Scientist: The target is a CSD domain-containing protein from Oscillospiraceae: MKGTIKFFNTKRGYGFITGEDGNDYFLHISAIESFAGVYPVGGQKVEYGEIYDAPKGKEARHVILVEQ

The starting antibody Fv, numbered sequentially along each chain, is: VH: EVQLVESGGGLVQPGGSLRLSCAASGFTVSDSWIHWVRQAPGQGLEWVAYIFSQFGVISYADSVKGRFTISADTSKNTAYLQMNSLRAEDTAVYYCARGELYEGSGGILTAMAYWGQGTLVTVSS VL: DIQMTQSPSSLSASVGDRVTITCRASQSFRHRLAWYQQKPGKAPKLLIYSATTLQSGVPSRFSGSRSGTDFTLTISSLQPEDFATYYCQQPGRRKAQFTFGQGTKVEIK

This is the structural model for those sequences.
Amino acid sequence: MKGTIKFFNTKRGYGFITGEDGNDYFLHISAIESFAGVYPVGGQKVEYGEIYDAPKGKEARHVILVEQ
Amino acid sequence: EVQLVESGGGLVQPGGSLRLSCAASGFTVSDSWIHWVRQAPGQGLEWVAYIFSQFGVISYADSVKGRFTISADTSKNTAYLQMNSLRAEDTAVYYCARGELYEGSGGILTAMAYWGQGTLVTVSS
Amino acid sequence: DIQMTQSPSSLSASVGDRVTITCRASQSFRHRLAWYQQKPGKAPKLLIYSATTLQSGVPSRFSGSRSGTDFTLTISSLQPEDFATYYCQQPGRRKAQFTFGQGTKVEIK
Repeated sequence: MKGTIKFFNTKRGYGFITGEDGNDYFLHISAIESFAGVYPVGGQKVEYGEIYDAPKGKEARHVILVEQ
Repeated sequence: EVQLVESGGGLVQPGGSLRLSCAASGFTVSDSWIHWVRQAPGQGLEWVAYIFSQFGVISYADSVKGRFTISADTSKNTAYLQMNSLRAEDTAVYYCARGELYEGSGGILTAMAYWGQGTLVTVSS
Repeated sequence: DIQMTQSPSSLSASVGDRVTITCRASQSFRHRLAWYQQKPGKAPKLLIYSATTLQSGVPSRFSGSRSGTDFTLTISSLQPEDFATYYCQQPGRRKAQFTFGQGTKVEIK
């Protein structure tokens, strides 16, 4: 599944992805498999392997940051 | 003042285990990027692992994955590297380092601004 | 993932020389590169982050530049304290990992 970072709060370690389906998904920094000390920024393209139904809403899982 | 002090290095036989400590002062380990970087005698730097324990983020180099475990203890403000199934090629000086956040035109990244003095691990029969 | 090729492996230079060290990434990237200096028996010291920005307290004779996948550390006028080994470092692209170049040893001629 593909999407774009809507925003990411570096201090809190979370943000949201807007999927190509037009829906927003919660993104915690620990769900990012490609994370190498370079934080997500708004507008960055992503791929995610799963939408997880958490009690507080839908979350993206197995997230890869696609570009630099 | 930011300080990191490694300890726990020593001589160990192949297949053995050792736990390294990275005692921190002047900052909080649990909300910081903590790295282990090693250097074999006469060789270059090799990144080993990082932890950001507040976010539950951990990563390992392929050369140590499955054998080494990085952790942190907030109450002691200390990070650890548990090294199991040690091999001769693990012989190195082990540094811990704190990453800093740097803003730039391509986003936010971390670079290793603060380093300990290192602790020597020798894996030999 | 990203491979870092650093050149030269070593060089000999005199005090006052202009020294240039190159680090080439295997992929065209916007990921930030850092430069470190290490003297024998000491921990590495961060010189430059984000490819071009000097760390606080680093002398202005050090500079960093980028052209595509080629990153350069320049010492405009080599000083006696600059004889050391220099490493580049970049974060991984597909793996949450970091990679150092193999190092460049700068020796007195």

Colleague: All structures and binding changes here are computed predictions, not laboratory measurements.

Scientist: How would binding shift if VL took on F29W and A96T?

Colleague: It would probably weaken sharply. The model cannot place this candidate reliably on the target. A96, in CDR-L3, rests against target F35, where a branched threonine may fit poorly. F29 has no stable target contact, but tryptophan could distort CDR-L1.

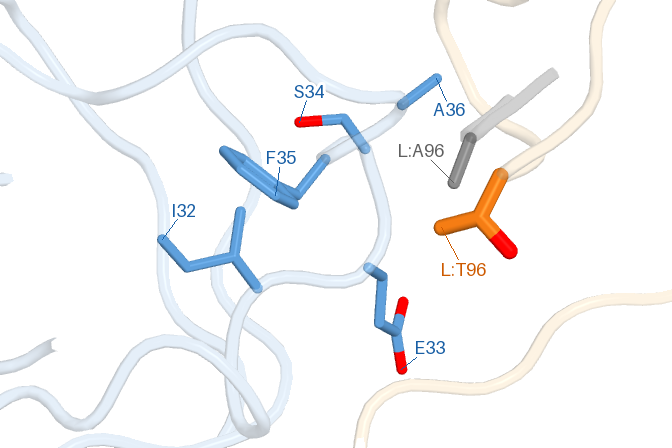
VL A96T near target E33, F35 and A36, with the old side chain gray, the new one orange and the target blue. Here and below, any dashes link polar atoms that lie close in one sampled model; only those that persist from model to model count as bonds in the text.

Scientist: What happens to predicted affinity with VH L101Y and VL P91F?

Colleague: It falls steeply, and the pose becomes uncertain. VH L101 lies against target Y39, and VL P91 against target A36 and V38. Both swaps put large rings where smaller side chains already fit, so crowding is plausible.

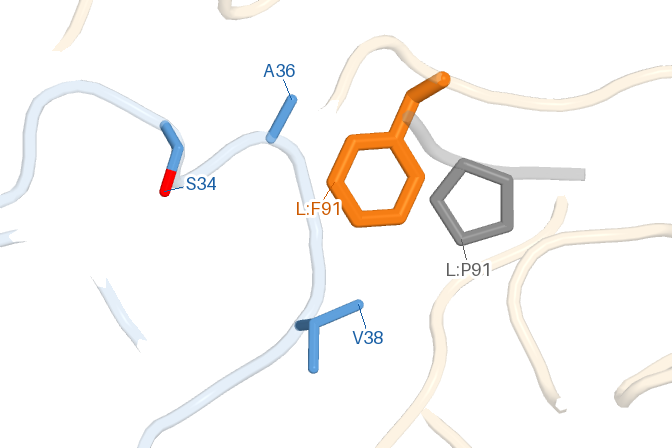
VL P91F beside target S34, A36 and V38.

Scientist: Are VH L109Y and VL P91G positive, negative or null for affinity?

Colleague: Strongly negative, most likely, with no dependable pose. Both original residues touch target V38. Glycine gives up proline's packing surface and rigidity, while tyrosine adds bulk to CDR-H3. Either could be responsible.

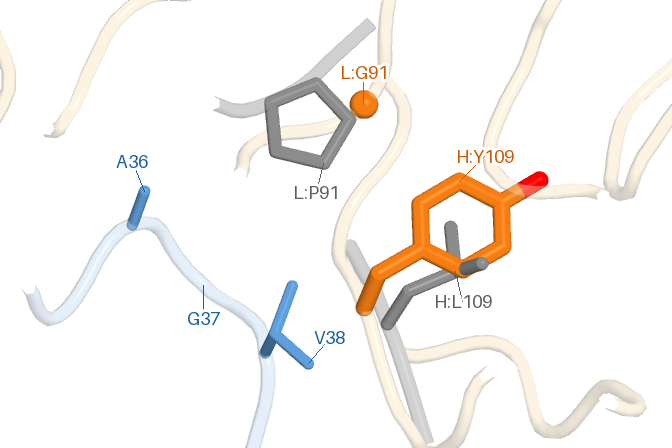
VL P91G and VH L109Y around target A36, G37 and V38.

Scientist: Would VH F55Y and L109S be a gain or a loss for binding?

Colleague: A large predicted loss, again without a trustworthy pose. F55, in CDR-H2, nestles against target R12, G13 and I29, where an added hydroxyl may lack room. Serine would also give up leucine's nonpolar contact with target V38.

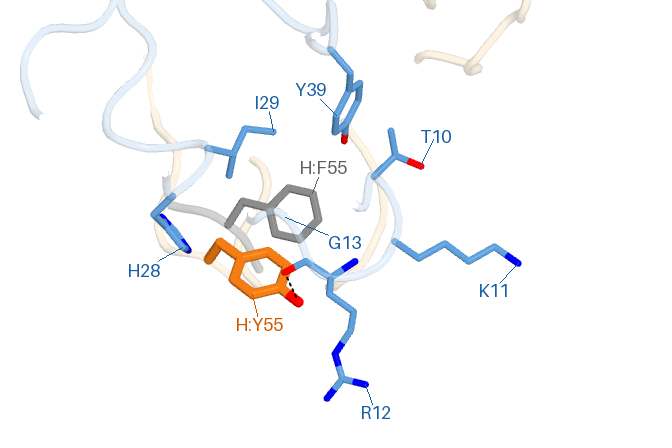
VH F55Y among target R12, G13, I29 and Y39.

Scientist: How would binding respond to VH Y50W and VL F29L?

Colleague: It would likely be much weaker, and no clear binding mode emerges. VH Y50 hydrogen-bonds to the backbone of target F35, and tryptophan may be unable to reproduce that geometry. VL F29 could matter indirectly, by supporting its loop. The starting design remains the running best.

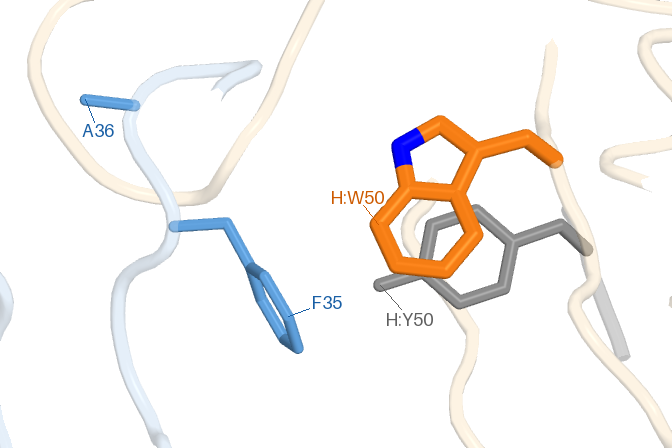
VH Y50W next to target F35 and A36.

Scientist: Describe the change in predicted affinity from VH G107Q and VL F98L.

Colleague: It rises, making this the running best. VH G107 only grazes target V41, and glutamine grazes both V38 and V41. VL L98 touches target A36 more lightly than phenylalanine does. Nearby, VH I108 gains packing against target T10. The loops may settle better, but these contacts don't clearly explain the gain.

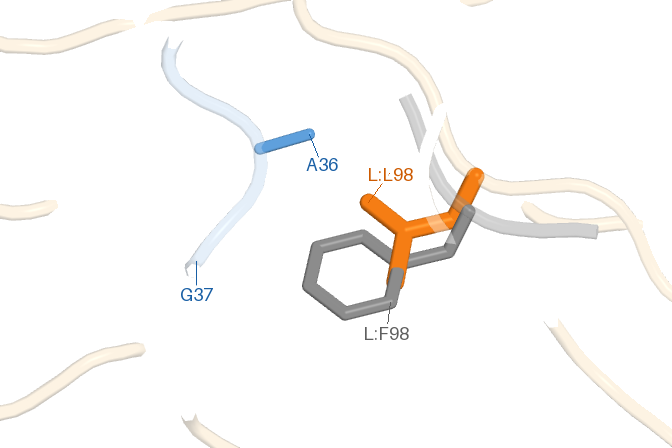
VL F98L near target A36 and G37.

Scientist: Rate VH F52N with VL R32Q for affinity.

Colleague: Negative, most likely. VH N52 loses phenylalanine's faint touch on target Y39. VL Q32 still lies against target V38 but, being neutral, loses arginine's salt bridge to target E67. VL P91 also leaves V38. New packing elsewhere, including VH F55 against target Y39, apparently doesn't compensate.

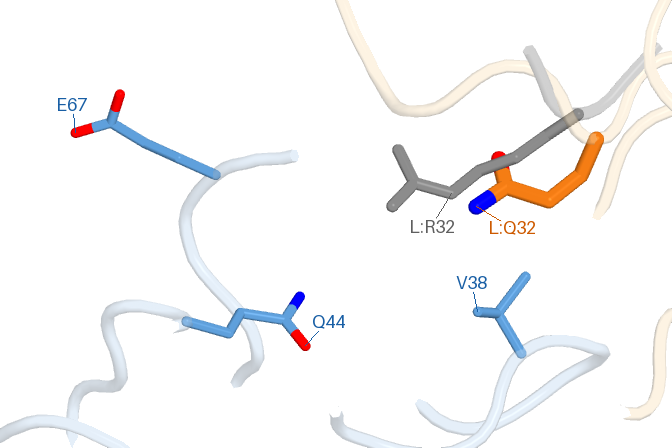
VL R32Q with target V38, Q44 and E67.

Scientist: Is the pair VH I108R and L109E a gain or a loss?

Colleague: A predicted gain, and the new running best. R108 keeps isoleucine's packing on target T10 and Y39 and its main-chain hydrogen bond with Y39. It adds packing on target V41 and hydrogen bonds to the backbone of target F8 and P40. Arginine suits such a site, since its long stem packs while its tip donates to carbonyls. E109 merely brushes target G37 and V38, giving up leucine's firmer contact, and VH L101 now reaches target T10. Arginine looks the likelier contributor, though the swaps come together.

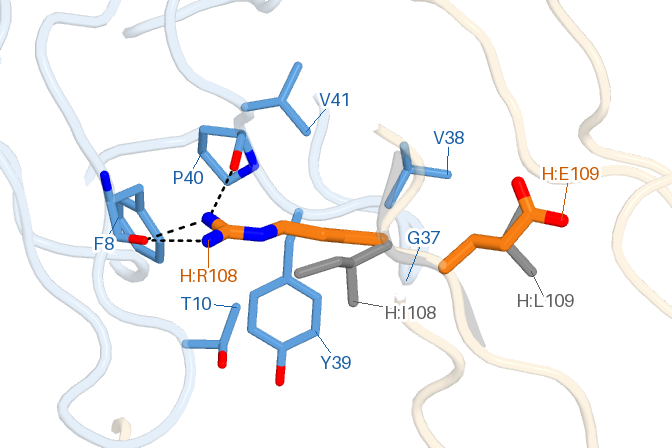
VH I108R and L109E along target F8, T10, V38, Y39, P40 and V41.

Scientist: How would binding shift with VH T110I and VL R30K?

Colleague: It would probably weaken greatly, and the model finds no convincing pose. VH T110 hydrogen-bonds to the backbone of target G37 through both its main chain and its side chain, and isoleucine has no hydroxyl for that job. VL R30 bonds to the backbone of target Q68, which the shorter lysine might miss.

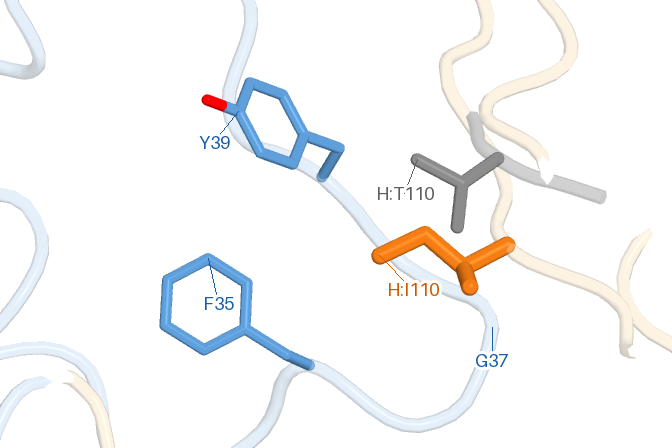
VH T110I beside target F35, G37 and Y39.

Scientist: What do VL R94Y and Q97L do to predicted affinity?

Colleague: It drops a long way. Y94 trades a salt bridge with target E47 for packing on target I64, and L97 loses a light touch on target A36. Other VL contacts go too: R30 with target Q68, P91 with A36 and A96 with F35. That suggests these more hydrophobic residues unsettle the way VL sits.

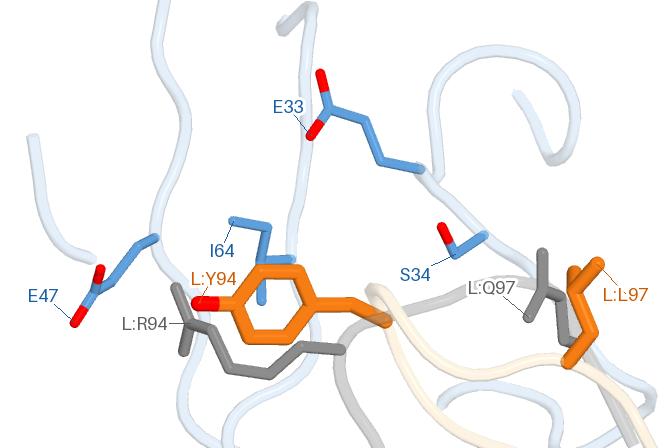
VL R94Y and Q97L near target E33, S34, E47 and I64.

Scientist: How would you rate VH F52N paired with VH A111P?

Colleague: Positive, most likely, so both join the running best. Neither new residue holds a steady target contact, and F52 only skims target Y39. Around them, VH Q54 gains a hydrogen bond to the backbone of target K11, and VH F55 and T110 gain packing on Y39, though VL R30 loses its bond to target Q68. Both candidates introducing N52 bring F55 onto Y39, perhaps because the smaller residue makes room. Proline may stiffen CDR-H3. Since F52N also appears in an earlier predicted loss, its value may depend on its partners.

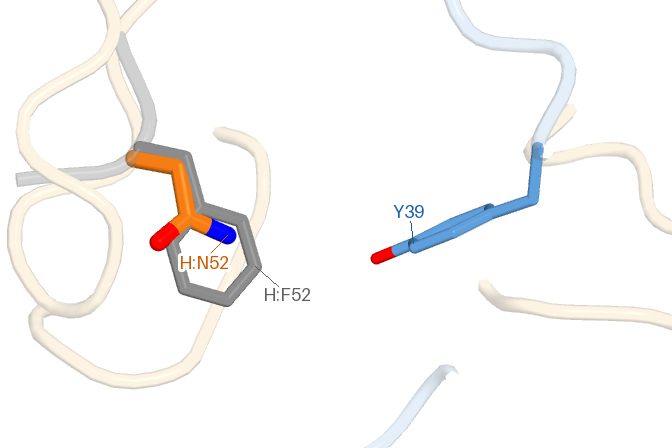
VH F52N near target Y39.

Scientist: Would VH Y50M and VL A96Y help or hurt binding?

Colleague: They are predicted to hurt it badly. VH M50 loses the hydrogen bond to target F35 and just brushes target A36. VL A96 rests on F35 and by now shares a main-chain hydrogen bond with target E33, whereas Y96 keeps no stable contact. As with threonine, the larger side chain may not fit.

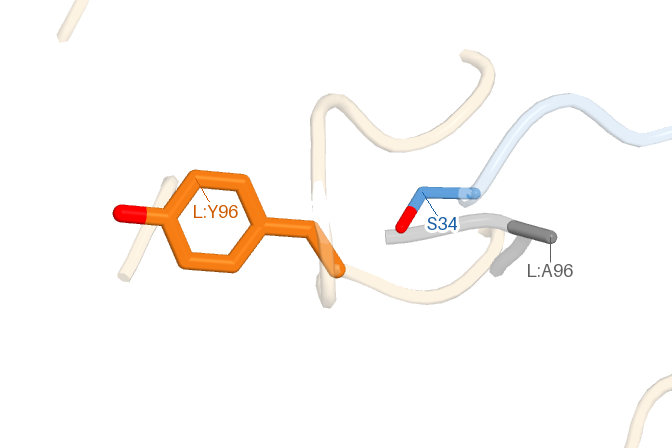
VL A96Y near target S34, with the old binder laid onto the new pose.

Scientist: How would binding change if VH took on Y50P and R108V?

Colleague: It would likely weaken a great deal. P50 packs against target A36 but cannot donate a hydrogen bond to F35. V108 keeps the main-chain bond to target Y39 and packing on Y39 and V41, yet loses T10 and the bonds to F8 and P40. VH W33 also slips off target I29 and Y39, and VL P91 off target A36.

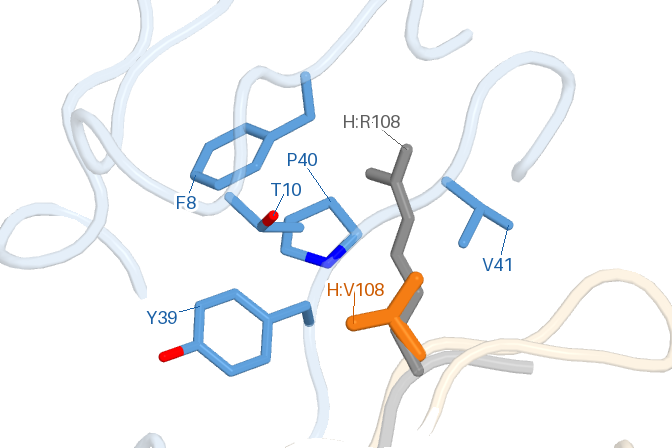
VH R108V with target F8, T10, Y39, P40 and V41.

Scientist: Describe the effect of VH E103D and R108Q on predicted affinity.

Colleague: It falls sharply. The shorter D103 loses a slight contact with target T10. Q108 hydrogen-bonds to T10 and keeps its hold on target Y39, but misses F8, P40 and V41. VH Q107 picks up contacts with target V38, Y39 and V41, while VL P91 leaves V38. Polarity alone seems a poor substitute for arginine's reach.

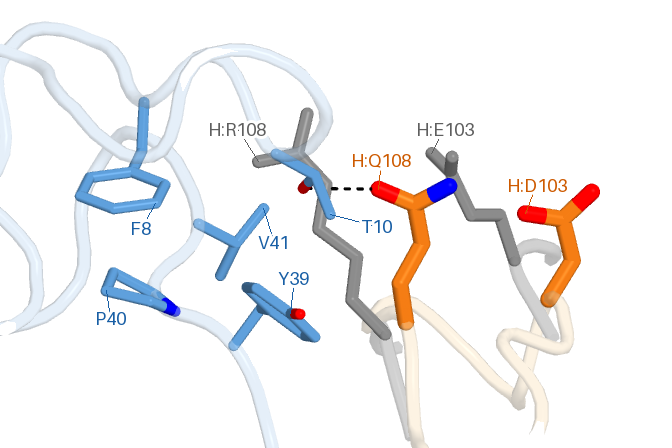
VH R108Q and E103D near target F8, T10, Y39, P40 and V41.

Scientist: Rate the reversions VH N52F and R108I.

Colleague: Strongly negative, most likely. I108 retains the packing and the main-chain bond, but cannot hydrogen-bond to target F8 and P40. F52 makes no steady contact, while VH Q54 loses target K11 and VH F55 loses target Y39. That fits useful roles for both N52 and R108, without separating them.

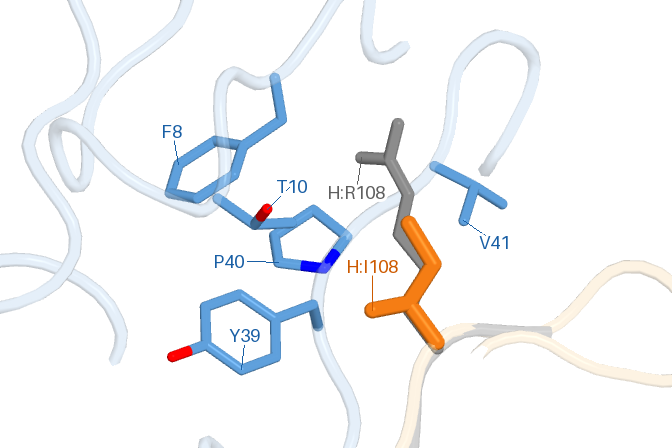
VH R108I against target F8, T10, Y39, P40 and V41.

Scientist: Would VH E109D and VL L98D be a gain or a loss?

Colleague: A predicted loss. VH D109 gives up glutamate's light contact with target G37 and V38. VL L98, which by now packs against target A36, becomes an aspartate with no stable contact. A short, charged side chain probably suits this nonpolar spot poorly, although VH Y50 gains packing on A36.

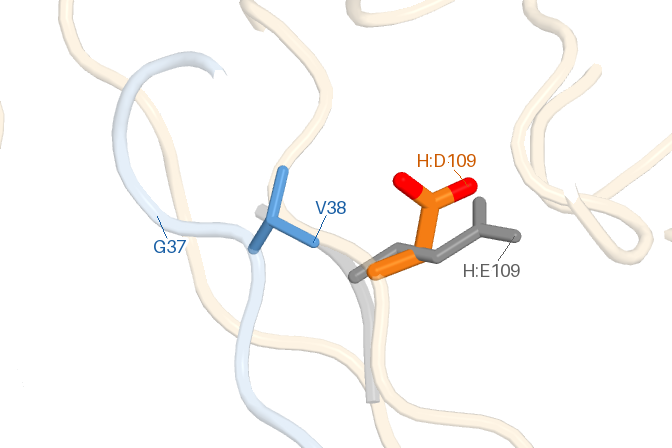
VH E109D near target G37 and V38.

Scientist: Which design comes out best overall?

Colleague: The one carrying VH F52N, G107Q, I108R, L109E and A111P with VL F98L. It has a confidently modelled interface and is predicted to bind far better than the start.

Its sequence is: VH: EVQLVESGGGLVQPGGSLRLSCAASGFTVSDSWIHWVRQAPGQGLEWVAYINSQFGVISYADSVKGRFTISADTSKNTAYLQMNSLRAEDTAVYYCARGELYEGSGQRETPMAYWGQGTLVTVSS VL: DIQMTQSPSSLSASVGDRVTITCRASQSFRHRLAWYQQKPGKAPKLLIYSATTLQSGVPSRFSGSRSGTDFTLTISSLQPEDFATYYCQQPGRRKAQLTFGQGTKVEIK

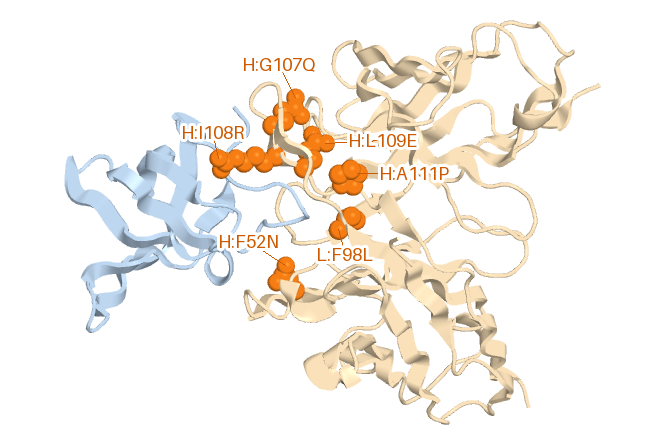
The whole final complex, with the target pale blue, the binder pale orange and side chains that differ from the start as orange spheres.

Scientist: So what does this target want from a binder?

Colleague: The predictions favor gripping the target loop from E33 to V41 by both its backbone and its nonpolar surfaces. For the backbone, they favor arginine at VH 108 reaching target F8 and P40, threonine at VH 110 bonding to G37, and tyrosine at VH 50 bonding to F35. Target Y39 is surrounded by the aromatic VH W33 and F55 and the aliphatic VH L101, with a small asparagine at VH 52 possibly making room.

In VL, they favor compact nonpolar residues, P91, A96 and L98, against target F35, A36 and V38, with the arginines at VL 30, 32 and 94 retained near the target's acidic residues.

They disfavor extra bulk at VL 91 and 96, a charge at VL 98, and replacing those backbone-binding side chains. Every swap comes paired with another, so each preference remains an inference.